The target was diphthamide biosynthesis protein 3, from Bilateria.

Target sequence: MAMFHDEVEIEDFQHDEDTETYFYPCPCGNNFSITKENLENGDDVAMCPSCSLIIKGIYDKDQGLL

Starting antibody Fv, numbered sequentially along each chain: VH: QVQLQESGPGLVKPSETLSLTCTVSGGSVSNKYSYHGWIRQPPGKGLEWIGSIHHRGISLYNPSLKSRVTISVDTSKNQFSLKMNSMTAADTAVYYCARRDQLKLSGGGYPFTLAFVYWGQGTLVTVSS VL: QSALTQPPSVSGAPGQRVAISCTGSSAIDFGKDGAHWYQQLPRTAPKLLIYGNTNRASGVPDRFSGSQSGTSASLVITGLQPEDEADYFCQSFDRSLNAHVFGTGTKVTVL

All structures and binding effects described here were predicted by computation, and none was measured.

The first design made heavy-chain R100G+Y110F+L114I, all in CDR-H3. Its parent, the starting antibody, had no reliable placement on the target, so the old residues had no assignable contacts. With these mutations, binding was expected to stay about level with the parent. The variant could not be placed reliably either, and the parent was kept.

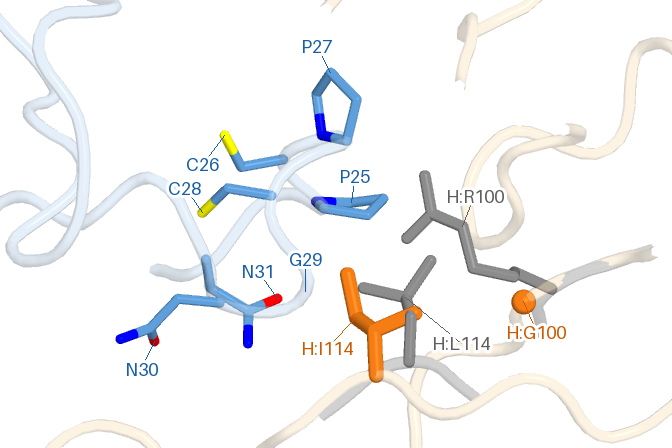
Heavy-chain L114I and R100G near target P25 through N31, with old side chains in gray, new ones in orange and target residues in blue. The close-ups each come from a single predicted structure, whose polar contacts are dashed; the text follows the consensus of the predictions, so the two can differ.

The next design combined heavy-chain Y33I, in CDR-H1, with light-chain D33N+H100Y, in CDR-L1 and CDR-L3. None of these positions had an established partner. Predicted affinity was roughly at parity with the parent. Removing an aromatic ring, neutralizing a charge and enlarging another ring left the pose unresolved, and the mutations were dropped.

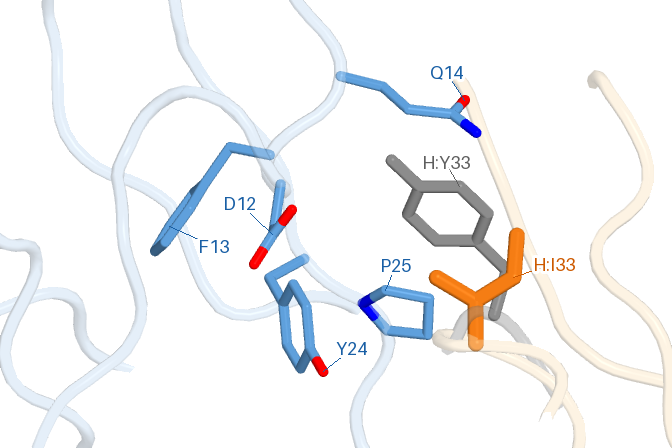
Heavy-chain Y33I near target D12, Q14, Y24 and P25.

Heavy-chain Y35P replaced another CDR-H1 tyrosine whose contacts were unknown. It was a predicted loss for binding and was discarded. No dependable pose emerged to explain this, although proline restricts the backbone and removes its amide hydrogen, which may have suited this position poorly.

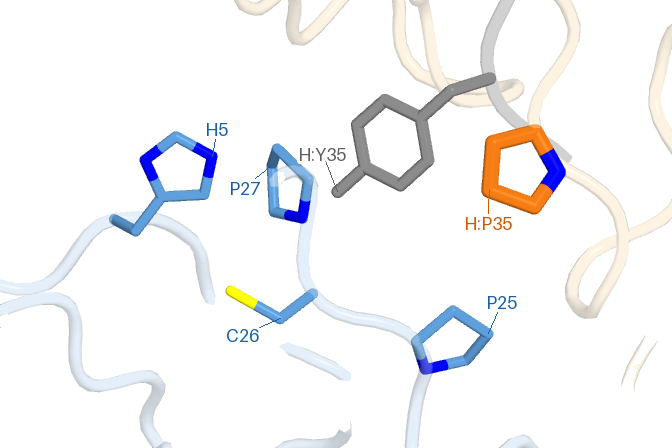
Heavy-chain Y35P near target H5, P25, C26 and P27.

Heavy-chain G109A added a methyl group at a CDR-H3 position with no defined contacts. Binding was expected to remain about where the parent's was. The antibody's position on the target stayed uncertain, and glycine was retained.

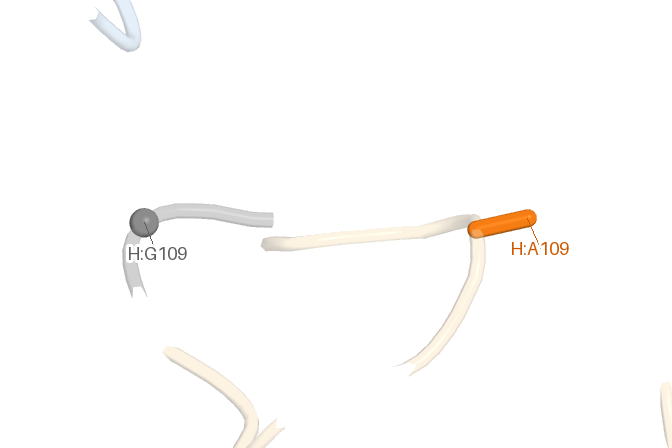
Heavy-chain G109A, with the old binder laid onto the new pose and no target residue close enough to draw.

Heavy-chain Y35G removed the CDR-H1 tyrosine's side chain altogether, again with no known contacts to go on. The variant showed approximate parity in predicted affinity and was not adopted. It also lacked a trustworthy pose, so the result said little about what the tyrosine might do in a settled interface.

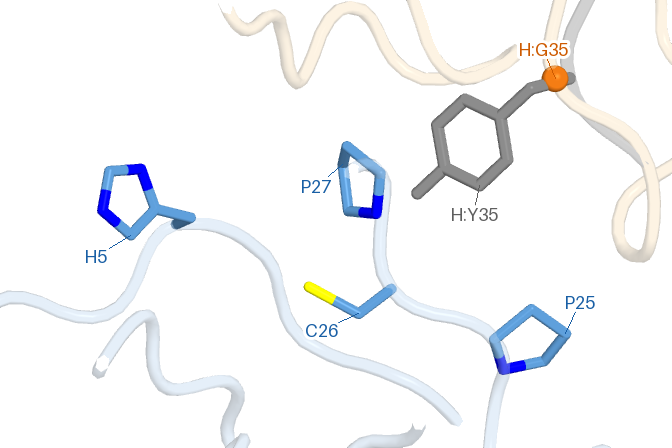
Heavy-chain Y35G near target H5, P25, C26 and P27.

Heavy-chain H54I+L60V put β-branched aliphatic side chains at two CDR-H2 positions, neither with an identified partner. The pair was predicted to be about binding-neutral. The complex remained poorly defined, and the parent stood.

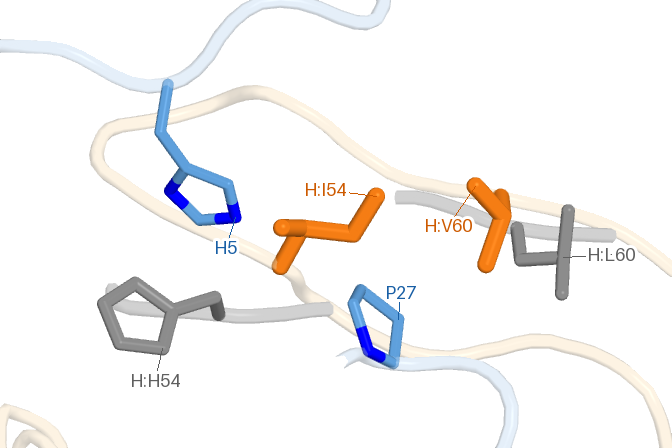
Heavy-chain H54I+L60V near target H5 and P27, with the old binder laid onto the new pose.

Heavy-chain Y35N+L114I changed CDR-H1 and CDR-H3 together, at positions still without assigned contacts. Binding was expected to decrease relative to the parent, which was kept. There was no reliable pose to account for the decline, and neither mutation had been tested alone.

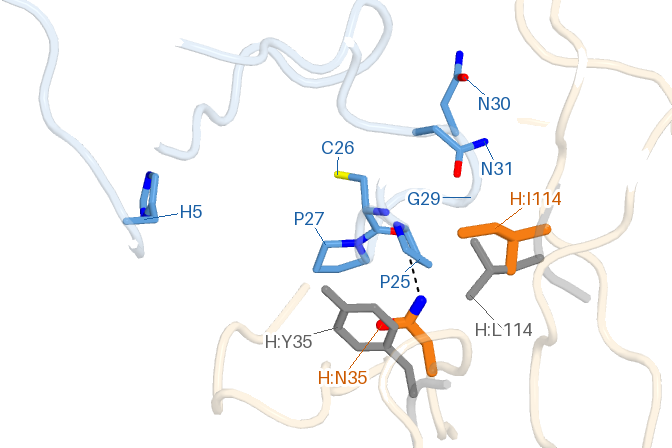
Heavy-chain Y35N+L114I near target H5, P25, P27, G29 and N31.

Heavy-chain Y33H exchanged a CDR-H1 tyrosine with no established contacts for a smaller polar ring. The variant gave a predicted affinity gain and became the parent. The antibody now had a credible pose, in which H33 hydrogen-bonded to the backbone of target D12 and packed against target Q14 and P25. A ring able to both pack and donate a hydrogen bond plausibly suited this partly polar patch. Tyrosine can do both too, however, so these contacts did not fully explain the gain.

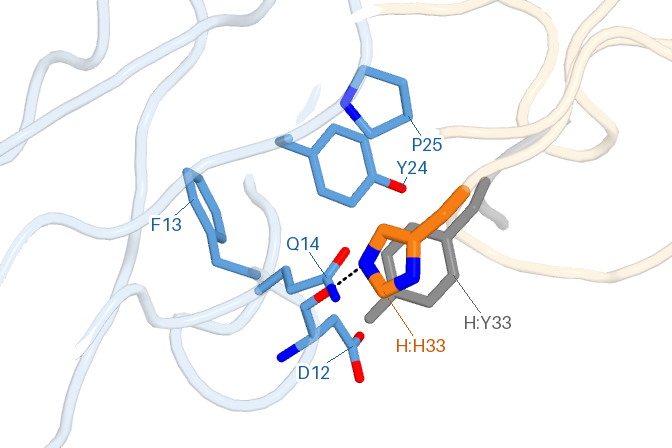
Heavy-chain Y33H near target D12, Q14, Y24 and P25.

Heavy-chain Y35K+L114P came next. In the new parent, Y35 lay against target P25, C26 and P27 and hydrogen-bonded to the P25 backbone. L114 rested on target P25 and G29, with a backbone-to-backbone hydrogen bond to G29. The pair was a large predicted loss for binding and was rejected. The pose became unreliable again. Lysine probably replaced a ring poorly on this proline-rich surface, and proline cannot donate a backbone hydrogen bond, but this design could not separate the two effects.

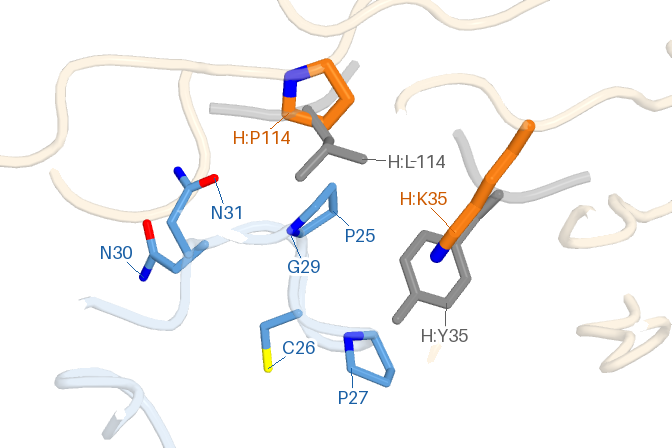
Heavy-chain Y35K+L114P near target P25, C26, P27 and G29.

Heavy-chain R100Q+Q102Y altered two CDR-H3 residues that each made a hydrogen bond, R100 to the backbone of target P27 and Q102 to target N31. Binding was expected to increase greatly relative to the parent, and both mutations were carried forward. Q100 only grazed P27. Y102 kept a hydrogen bond to N31, added one to the backbone of target Y24, and packed against target F23, Y24, P25 and N31.

Heavy-chain K32, H33 and H54 also gained contacts with target Y24. Meanwhile, heavy-chain P111 lost its packing on target D16, and light-chain R95 lost a hydrogen bond to the backbone of target S50. The tyrosine seemed a likely contributor, since its ring could cover aromatic and proline surface while its hydroxyl served polar groups. Removing the arginine may also have helped.

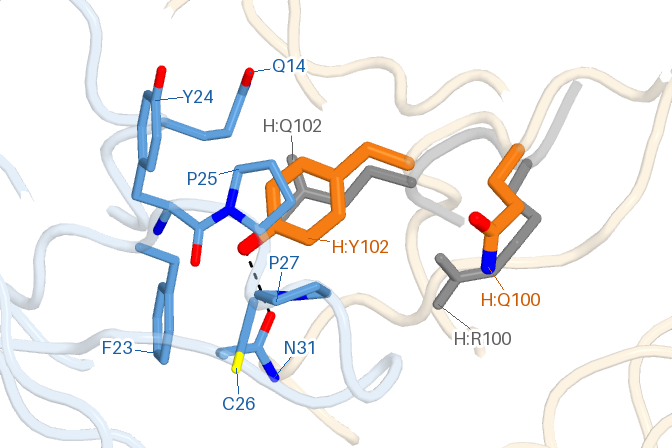
Heavy-chain R100Q+Q102Y near target F23, Y24, P25, P27 and N31.

Heavy-chain L114P was then made alone. The leucine still packed on target P25 and G29 and shared a backbone hydrogen bond with G29. The variant suffered a large loss in predicted affinity and was discarded. It no longer had a well-defined pose, which suggested that this parent depended on the backbone bond, or on a loop shape that proline disturbed.

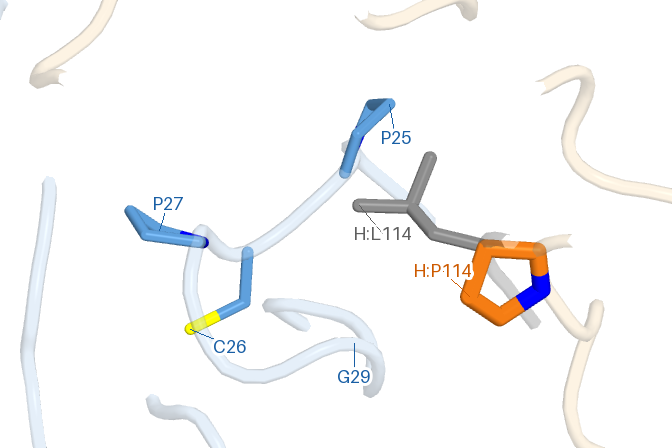
Heavy-chain L114P near target P25, C26, P27 and G29.

Heavy-chain Y102S+Y110V+F112H changed three CDR-H3 aromatics. Y102 covered target F23 through P25 and N31, whereas Y110 had no consistent contact. F112 packed on target Q14 and F23, with its backbone hydrogen-bonded to target N31. The combination was a predicted loss for binding, and the parent was kept.

S102 only brushed target Q14 and P25, and V110 only brushed target N30 and N31. H112 kept its backbone bond and both packed on and hydrogen-bonded to Q14, but lost F23. Elsewhere, heavy-chain I58 gained packing on target F32 and I55, heavy-chain Q100 bonded to the target P27 backbone, and light-chain K32 lost its backbone bond to N30. Losing aromatic coverage around F23 was a plausible cause, though no single mutation could be blamed.

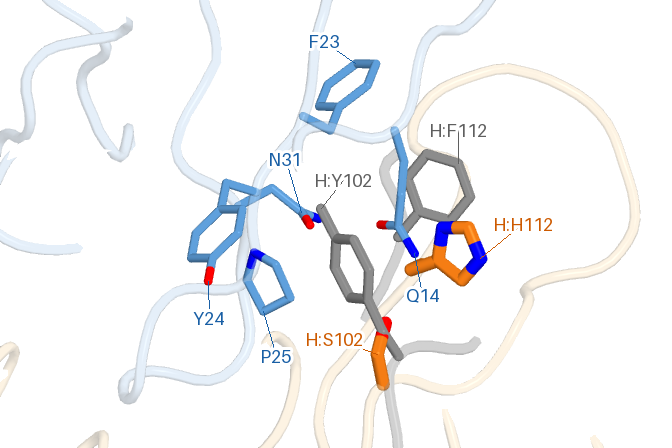
Heavy-chain Y102S and F112H near target Q14, F23, Y24, P25 and N31.

Heavy-chain H33Y restored the original CDR-H1 residue. The histidine had been hydrogen-bonding to the backbone of target D12 and packing on target Y24 and P25. With the reversion, binding was expected to stay about level with the parent, so H33 remained. Tyrosine kept those contacts and added packing on target D12 and Q14. Heavy-chain Y102 also reached Q14, and light-chain F93 reached target S50 and C51. The extra contacts brought no clear predicted benefit, and either ring apparently served once the rest of the interface was established.

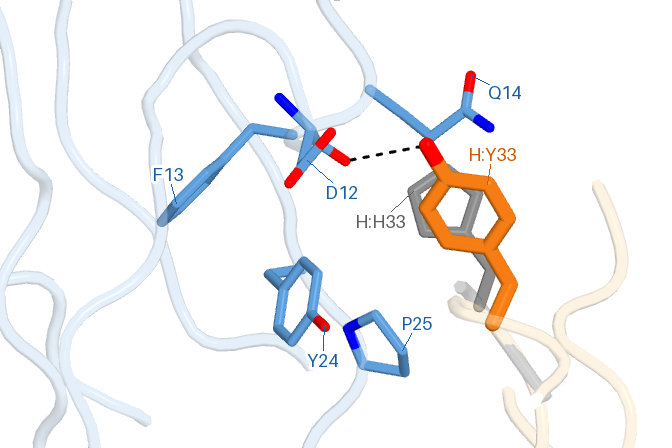
Heavy-chain H33Y near target D12, Q14, Y24 and P25.

Heavy-chain R56N+S59F+L114P joined two CDR-H2 mutations to the CDR-H3 proline. R56 had formed a salt bridge with target D6 and a hydrogen bond to the backbone of target E7. S59 had scarcely reached target P27, and L114 had its packing on target P25 and G29 and its backbone bond to G29. The variant gave a predicted affinity gain and became the parent.

N56 now hydrogen-bonded to target Y24, and F59 packed on target M3 and F4. P114 kept the leucine's packing without the backbone bond. Heavy-chain Q100 gained a hydrogen bond to the P27 backbone and light-chain F93 packed on target S50 and C51, while light-chain K32 lost its bond to target N30. Because L114P alone had been so damaging in the same parent, the CDR-H2 pair evidently offset or changed its effect. The new hydrophobic contact may have supplied another anchor, but the shares of N56 and F59 were unresolved.

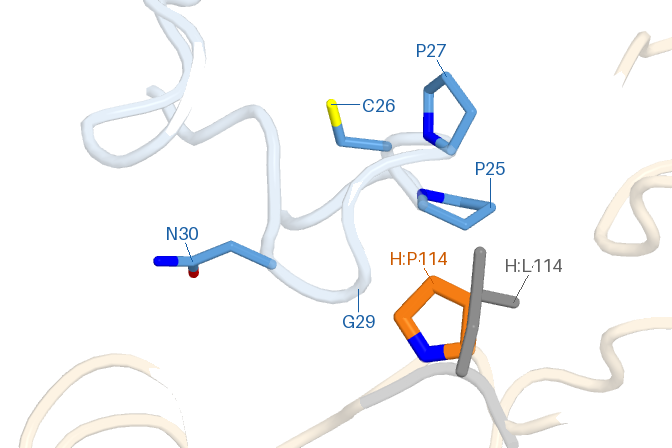
Heavy-chain L114P near target P25, C26, P27, G29 and N30.

Heavy-chain P111K+P114F replaced two CDR-H3 prolines. P111 had packed on target D16 and F23, and P114 on target P25 and G29. The pair was a large predicted loss for binding and was rejected. F114 kept the packing and restored the backbone bond to G29, but K111 made no lasting contact, even with the acidic D16. Heavy-chain F59 also lost its packing on target M3, and heavy-chain Y102 its packing on target N31. The prolines may have held the loop in a useful shape, and recovering a hydrogen bond did not make up for the combined change.

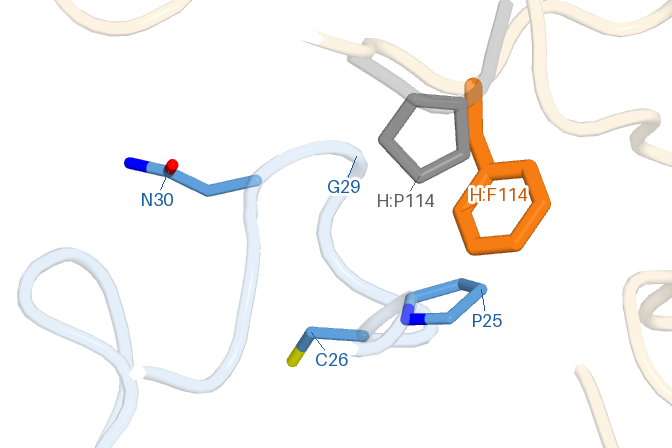
Heavy-chain P114F near target P25, C26, G29 and N30.

The best design overall carried heavy-chain Y33H+R56N+S59F+R100Q+Q102Y+L114P and the original light chain. It had a confidently modelled interface and far better predicted binding than the start.

Its sequence was: VH: QVQLQESGPGLVKPSETLSLTCTVSGGSVSNKHSYHGWIRQPPGKGLEWIGSIHHNGIFLYNPSLKSRVTISVDTSKNQFSLKMNSMTAADTAVYYCARQDYLKLSGGGYPFTPAFVYWGQGTLVTVSS VL: QSALTQPPSVSGAPGQRVAISCTGSSAIDFGKDGAHWYQQLPRTAPKLLIYGNTNRASGVPDRFSGSQSGTSASLVITGLQPEDEADYFCQSFDRSLNAHVFGTGTKVTVL

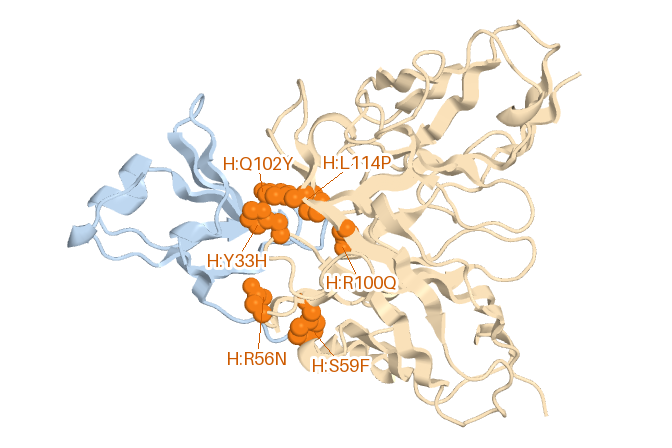
The whole final complex, with the target in pale blue, the binder in pale orange and side chains that differ from the start as orange spheres.

The predictions favored a binder centered on target F23 through N31, a stretch offering rings to pack against and backbone groups to hydrogen-bond with. Tyrosines at heavy-chain 35 and 102 did both, and either histidine or tyrosine suited heavy-chain 33 in the established interface. Polar heavy-chain H54 and N56 bonded to target Y24, while heavy-chain Q100 and T113 and light-chain H100 bonded to the target backbone at P27 or G29.

Around that center, the favored design used hydrophobic side chains: heavy-chain P111 and F112 on target F23, heavy-chain I58 and L60 on target P27, and heavy-chain F59 on target M3 and F4. Light-chain F93 covered target C28, S50 and C51, with light-chain D33 and R95 hydrogen-bonding to S50. Many of these contacts were never tested individually.

The predictions argued against proline at heavy-chain 35, and against combinations that stripped the CDR-H3 aromatics or put lysine at heavy-chain 35 or 111. The salt bridge to target D6 appeared dispensable. Proline at heavy-chain 114 was favored only in the company of heavy-chain N56 and F59, and without them the predictions preferred leucine, with its backbone bond to target G29.